# Nanobody substitutions against ATP synthase subunit delta

Target, ATP synthase subunit delta from Clostridia: MSNRSLARRYAQALFLSSQEKDMLNEVEAELKMVVKTIEDSEQLAAIINRDVISPDEKKALLVKVFDGKISSQTMNFIKLVLDKRREKYLQEMLVEYTILANTARNMLEAEVRTAAELSPRQEEQLKKSLSDFTGKEVLLKIELDPSLLGGVVIRIGDKVYDGSARQQLQSLKKRLESVHFEGDRGEIAT

Starting nanobody, numbered sequentially rather than by an antibody scheme: QVQLQESGGGLVQPGGSLRLSCAASGDVLRILDMGWYRQAPGHQRELVAVKLDDDVTVYTESVKGRFTISRDNARKMVYLQMNSLKPEDTAVYYCNAEVEIRIGGRPREDDYWGQGTQVTVSS

All structures and effects on binding here are computed predictions, not measurements.

## Trial 1

D53W and D111Y replace two binder aspartates. Asp53 forms a salt bridge with target Lys84, while Asp111 pairs with target Arg9 and hydrogen-bonds to Ser5. Predicted binding is reduced, and the starting design remains the template. The variant has no reliable placement, possibly because neutral rings cannot replace those charge pairs.

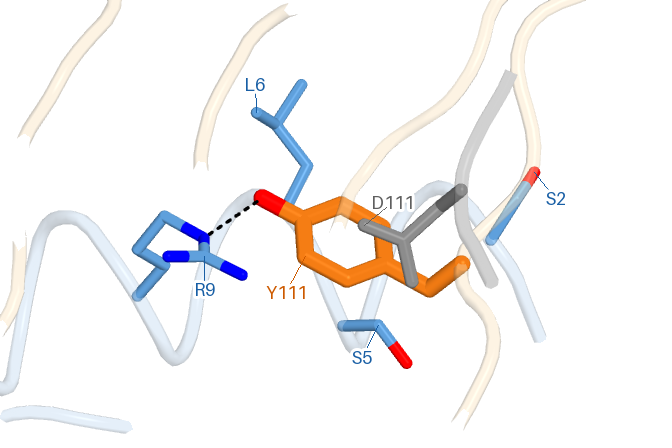
D111Y beside target Ser5, Leu6 and Arg9, with the old side chain gray, the new one orange and target residues blue. Each close-up shows one of several predicted models, with close polar atoms joined by dashes; only those that persist from model to model count as bonds in the text.

## Trial 2

M34W enlarges a CDR1 methionine that only grazes target Arg9. Predicted binding is weaker, so the template stays. No dependable complex emerges. The slight original contact explains little, though tryptophan may crowd the nanobody's own structure.

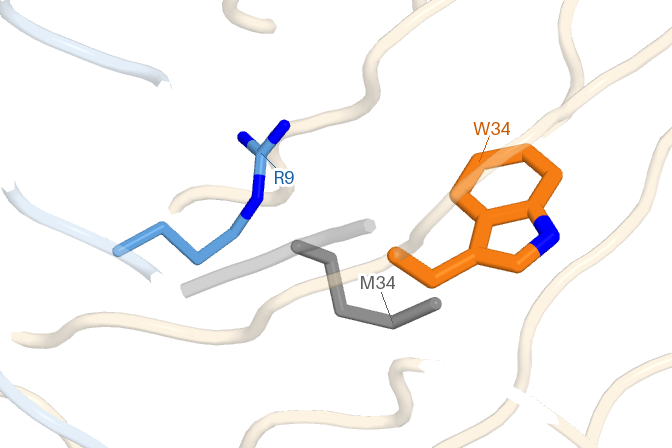
M34W near target Arg9.

## Trial 3

L32R changes a CDR1 leucine with no consistent target contact, and V56W a CDR2 valine that brushes target Ala13 and Leu80. Predicted binding is greatly improved, and this variant becomes the template.

Trp56 spreads across target Ala13, Leu14, Ser17, Asn76, Phe77 and Leu80. Arg32 hydrogen-bonds to the target's Lys84 backbone, despite the like charge of Arg86 nearby. Binder Val50 and Leu52 gain contacts, while Asp53 and Asp55 lose their salt bridges to target Lys84. Covering a largely hydrophobic patch plausibly outweighs those losses, but neither substitution is tested alone.

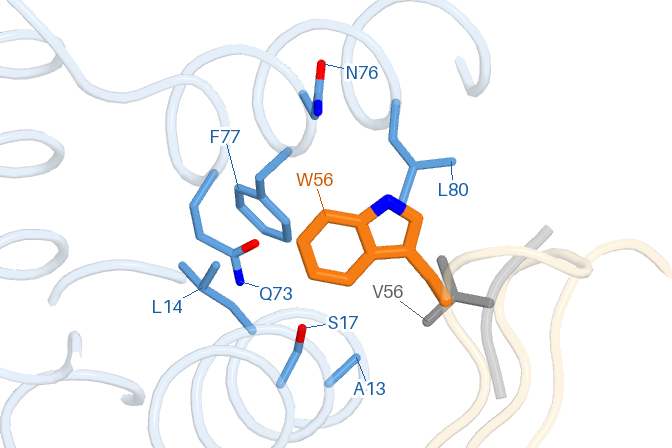
V56W among target Ala13, Leu14, Ser17, Asn76, Phe77 and Leu80.

## Trial 4

D33Y, V58T, E98Y and E109D come together. Binder Asp33 bonds to target Arg9 and Tyr10, Val58 rests against target Ala13, Leu16 and Ser17, and Glu98 and Glu109 both pair with target Arg86. Predicted binding is much weaker, and the template holds. The complex is too uncertain to read, but removing two acids beside target arginines is a plausible cost.

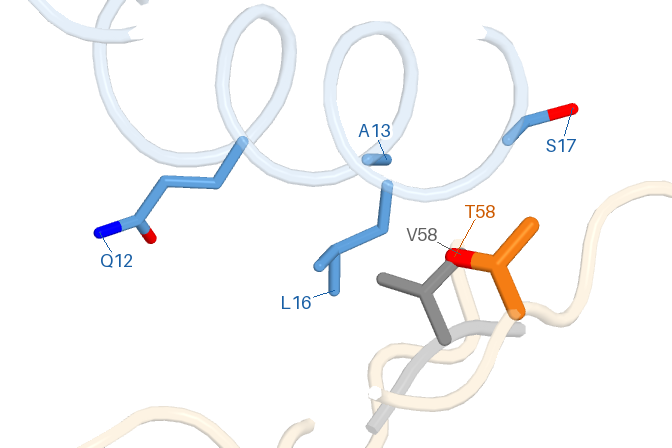
V58T beside target Ala13, Leu16 and Ser17.

## Trial 5

This trial combines R30E, R32Y, W56N and E98F. Binder Arg30 has no stable contact, Arg32 bonds to the target's Lys84 backbone, Trp56 covers the hydrophobic patch, and Glu98 meets target Leu6 and Arg86. Predicted binding is sharply reduced, and all four are dropped. No trustworthy pose results. Small, polar asparagine probably cannot cover tryptophan's patch, although the other substitutions may contribute.

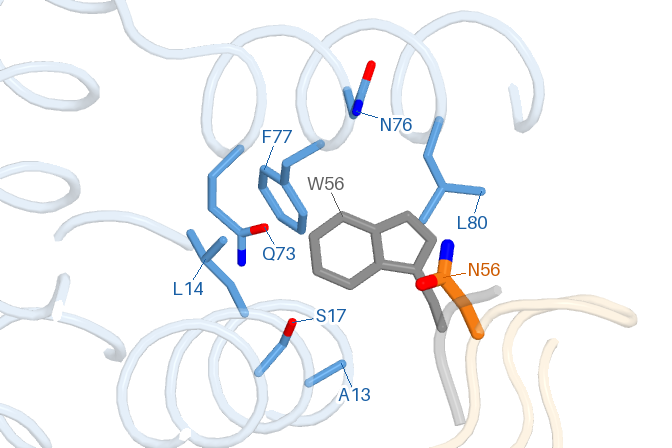
W56N near target Ala13, Leu14, Phe77 and Leu80, with the variant laid onto the earlier design's pose.

## Trial 6

D33E lengthens the binder acid that pairs with target Arg9 and hydrogen-bonds to Tyr10. Predicted binding is stronger, and Glu33 joins the template.

Glu33 keeps the Tyr10 bond, contacts target Leu6, forms a salt bridge with Arg86 and makes a backbone hydrogen bond with Arg9. Binder Glu98 switches from target Arg86 to Arg9. The extra methylene seems to give the reach for a better arrangement of the same charges.

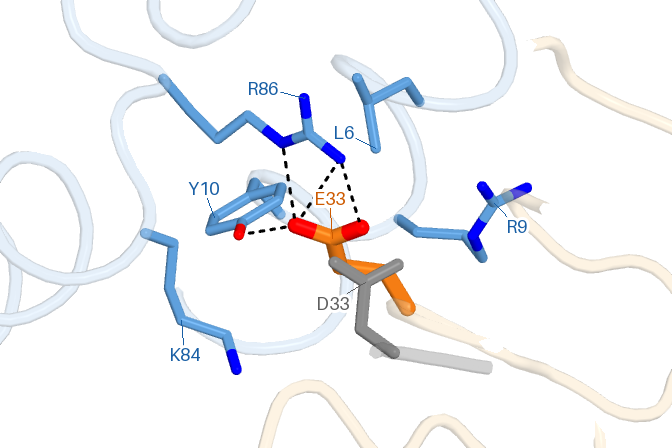
D33E among target Leu6, Arg9, Tyr10 and Arg86.

## Trial 7

E98N and E109D shorten two CDR3 residues. Glu98 touches target Leu6 and pairs with Arg9, while Glu109 pairs with target Arg86. Predicted binding is essentially unchanged, so the template is kept. Asn98 hydrogen-bonds to Arg86, Asp109 preserves its salt bridge, and binder Asp111 picks up the Leu6 contact. These replacements appear to offset the lost charge pair.

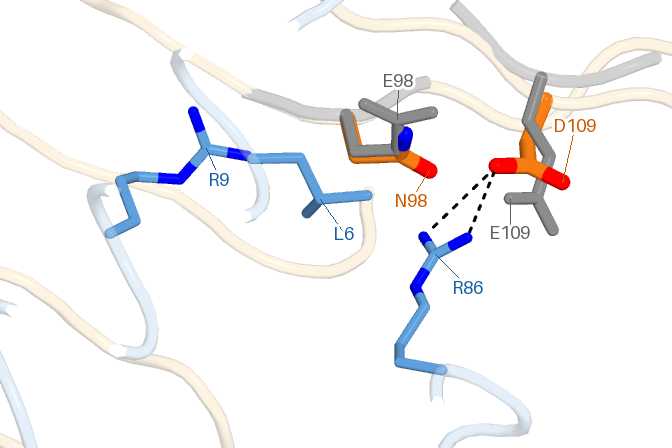
E98N and E109D near target Leu6, Arg9 and Arg86.

## Trial 8

V58F accompanies E98N. Binder Val58 lies against target Ala13 and Leu16, and Glu98 against target Leu6 and Arg9. Again predicted binding is about unchanged, and neither is adopted. Phe58 extends to target Ser17, and Asn98 bonds to Arg86. The helix surface apparently has room for a ring without clearly rewarding it.

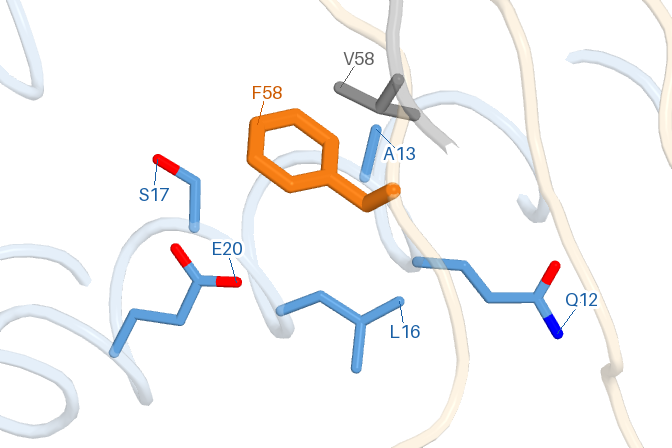
V58F beside target Ala13, Leu16 and Ser17.

## Trial 9

M34R and L52Y replace binder Met34, at the fringe of target Arg9, and Leu52, nestled among target Arg9, Tyr10, Ala13 and Leu80. The pair leaves predicted binding much weaker and is discarded. The binder cannot be placed reliably. Tyrosine may be too large for that niche, or arginine may be repelled by Arg9.

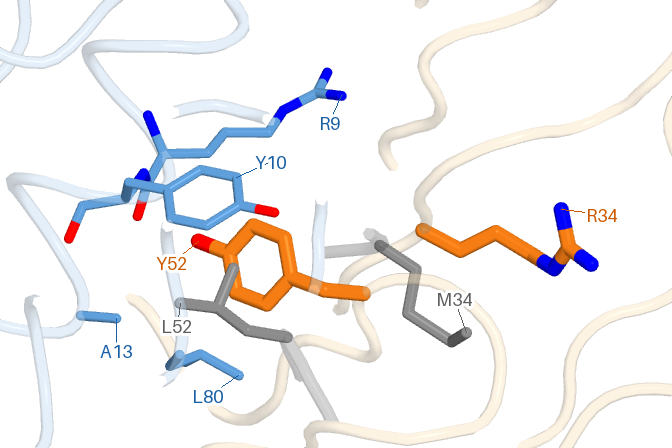
L52Y and M34R near target Arg9, Tyr10, Ala13 and Leu80.

## Trial 10

The substitutions are R32G, V50G, L52M and W56F. Binder Arg32 bonds to the target's Lys84 backbone, Val50 touches target Arg9, Leu52 fills its niche, and Trp56 covers target Ala13, Leu14, Phe77 and Leu80. Predicted binding is reduced, and the template stands.

Neither glycine holds a contact, Met52 misses Leu80, and Phe56 touches Ser17 but loses Leu14 and Phe77. Thinner packing across the interface is the likely cause.

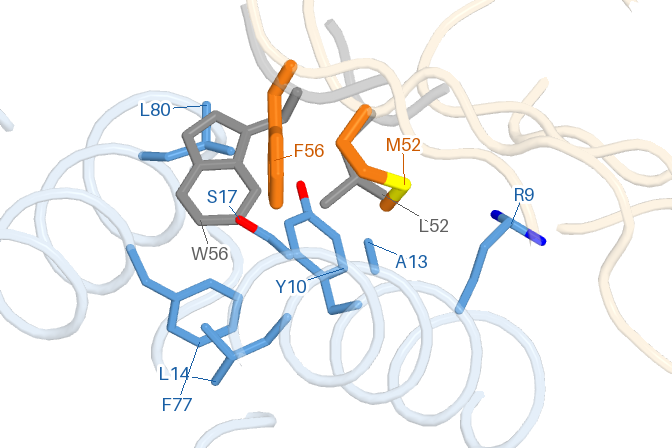
W56F and L52M near target Tyr10, Ala13, Leu14, Phe77 and Leu80.

## Trial 11

L52V shortens the binder leucine that contacts target Arg9, Tyr10, Ala13 and Leu80. Predicted binding is greatly reduced, so Leu52 stays. No convincing pose is found. Valine is also hydrophobic, which suggests that the niche needs leucine's particular reach and shape.

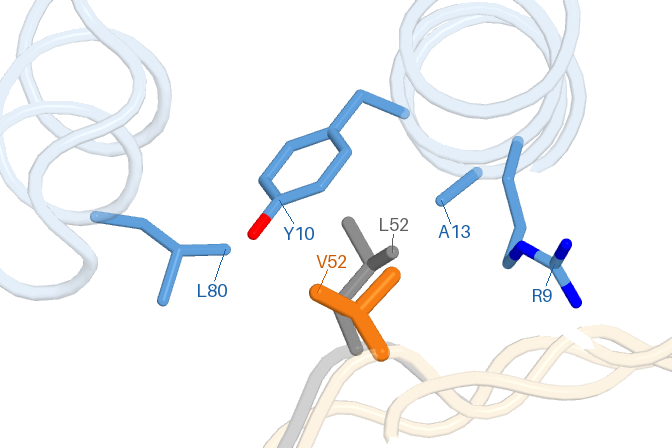
L52V among target Arg9, Tyr10, Ala13 and Leu80.

## Trial 12

E33D shortens the binder acid contacting target Leu6, Arg9, Tyr10 and Arg86, and N96W replaces an asparagine hydrogen-bonded to target Arg9. With both, predicted binding is far weaker, and the template is retained.

Asp33 keeps Tyr10 but pairs with target Lys84 instead of Arg86. Trp96 leans on Arg9 without the hydrogen bond, and binder Val50 and Leu52 lose touch with that arginine. Undoing trial 6 probably costs something, and the bulky ring may add to it.

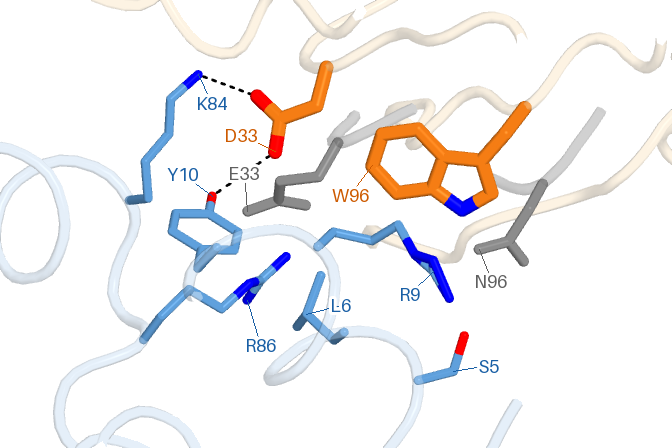
E33D and N96W near target Arg9, Tyr10, Lys84 and Arg86.

## Trial 13

R30E and D53S join V58F and E98N. Binder Arg30 has no lasting contact, Asp53 skims target Leu80 and Lys84, Val58 touches target Ala13 and Leu16, and Glu98 meets target Leu6 and Arg9. Predicted binding is improved, and all four enter the template.

Phe58 reaches target Ser17 and Asn98 bonds to Arg86, as in trial 8, while binder Leu52 regains a backbone hydrogen bond with target Lys84. The comparison with trial 8 points to Glu30, Ser53 or their combination with the others. Neither gains a contact, so direct interactions do not explain their part.

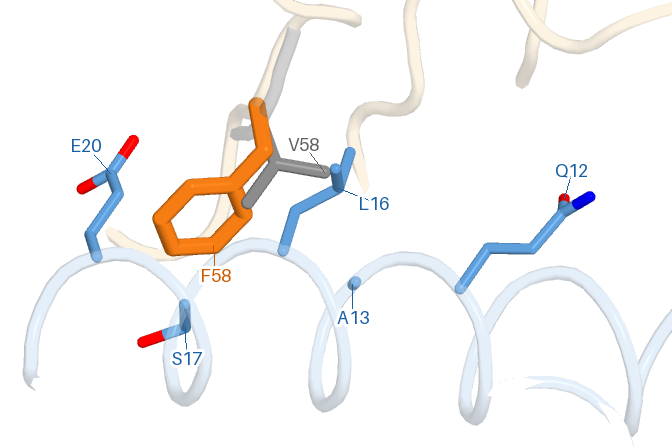
V58F beside target Ala13, Leu16 and Ser17.

## Trial 14

R32N and E33F alter neighboring CDR1 residues. Arg32 bonds to the target's Lys84 backbone, and Glu33 to target Arg9, Tyr10 and Arg86. Predicted binding is much reduced, and the template carries on. Asn32 only brushes Arg86. Phe33 lies against Leu6, Arg9 and Tyr10 without polar bonds, and binder Asn98 loses its bond to Arg86. Nonpolar contact seems a poor replacement for this network.

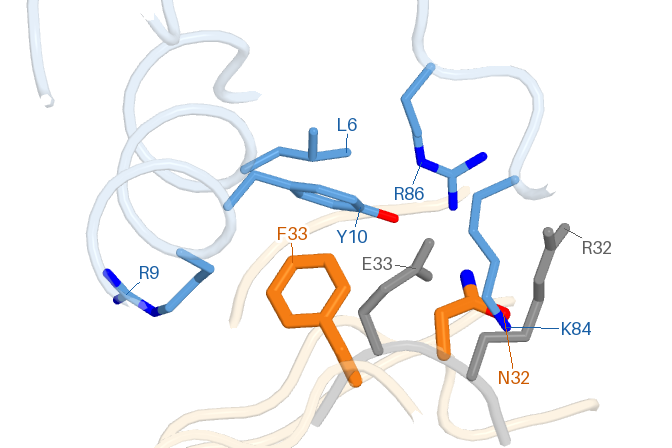
E33F and R32N near target Leu6, Arg9, Tyr10, Lys84 and Arg86.

## Trial 15

R32F, L52F, W56F and F58P change the binder arginine bonded to target Lys84 and three CDR2 residues surrounding target Ala13. Predicted binding comes out far weaker, and none is kept.

Phe32 lacks the hydrogen bond, and Phe52 loses target Arg9. Phe56 gives up target Leu14, Asn76 and Phe77, while Pro58 retains only Ala13. The shrunken contact surface probably matters, and proline may also distort the strand.

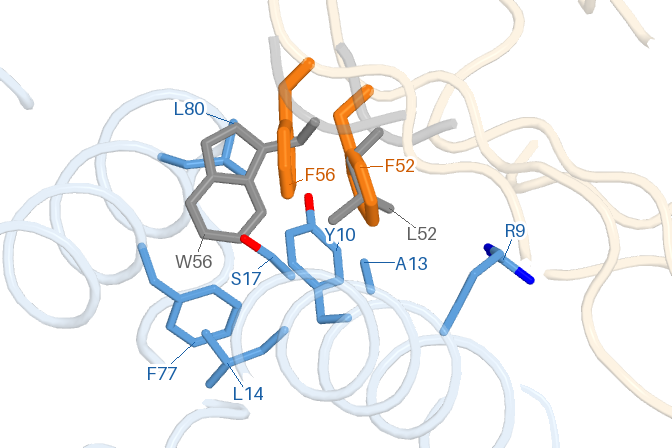
L52F and W56F near target Arg9, Tyr10, Ala13, Leu14, Phe77 and Leu80.

## Trial 16

Y59F and N96Y replace binder Tyr59, which grazes target Leu16, and Asn96, which hydrogen-bonds to target Ser5 and Arg9. Predicted binding is greatly reduced, leaving the template in place.

Phe59 remains peripheral, and Tyr96 bonds to Arg9 but not Ser5. The pose shifts, with binder Glu33 losing target Leu6 and binder Tyr37 losing its hydrogen bond to target Gln12. As in trial 12, a ring at position 96 may crowd Arg9, though neither trial isolates it.

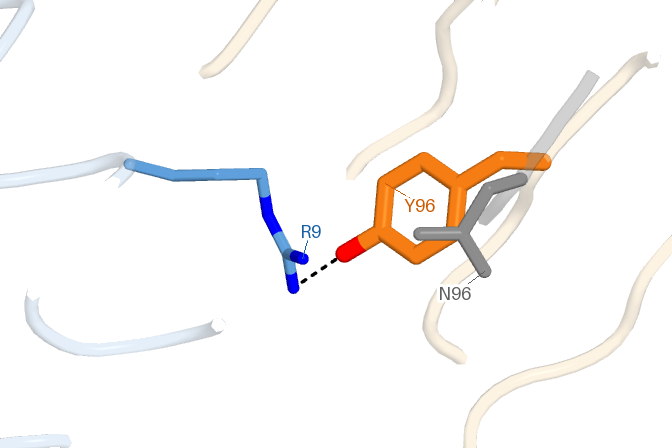
N96Y beside target Arg9, with the old binder laid onto the new pose.

## The resulting design

The best design comes from trial 13 and carries R30E, L32R, D33E, D53S, V56W, V58F and E98N. Its interface is modelled with confidence, and its predicted binding is much stronger than the starting nanobody's.

Final sequence: QVQLQESGGGLVQPGGSLRLSCAASGDVLEIREMGWYRQAPGHQRELVAVKLSDDWTFYTESVKGRFTISRDNARKMVYLQMNSLKPEDTAVYYCNANVEIRIGGRPREDDYWGQGTQVTVSS

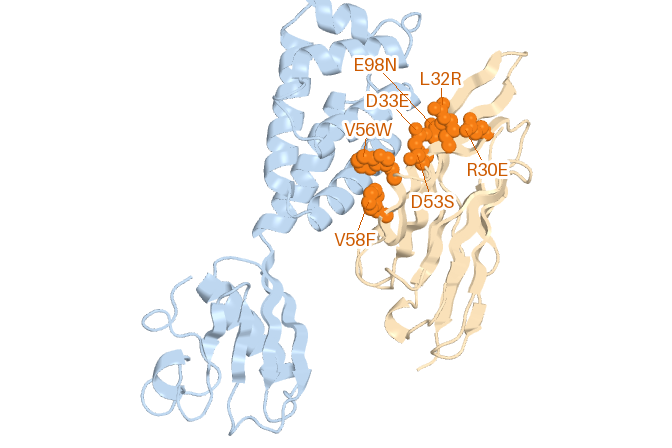
The whole final complex, with the target pale blue, the binder pale orange and side chains that differ from the start as orange spheres.

## What this target wants

The predictions favor a closely fitted hydrophobic CDR2: leucine at binder position 52 between target Tyr10, Ala13 and Leu80, and tryptophan at 56 reaching target Leu14 and Phe77. Position 58 accepts valine or phenylalanine against target Leu16.

Around target Arg9 and Arg86, they favor acidic and polar binder residues: glutamate over aspartate at 33, asparagine at 96, glutamate or asparagine at 98, and acids at 109 and 111. Binder Arg32 bonds to the target's Lys84 backbone, while framework Tyr37 and Lys64 engage target Gln12 and Glu20.

The predictions disfavor valine at binder position 52 and tryptophan at 34, each tested alone. On the less certain evidence of combined substitutions, they also argue against other replacements of Leu52 or Arg32, smaller side chains at 56, and aromatic rings at 33, 96, 98 or 111.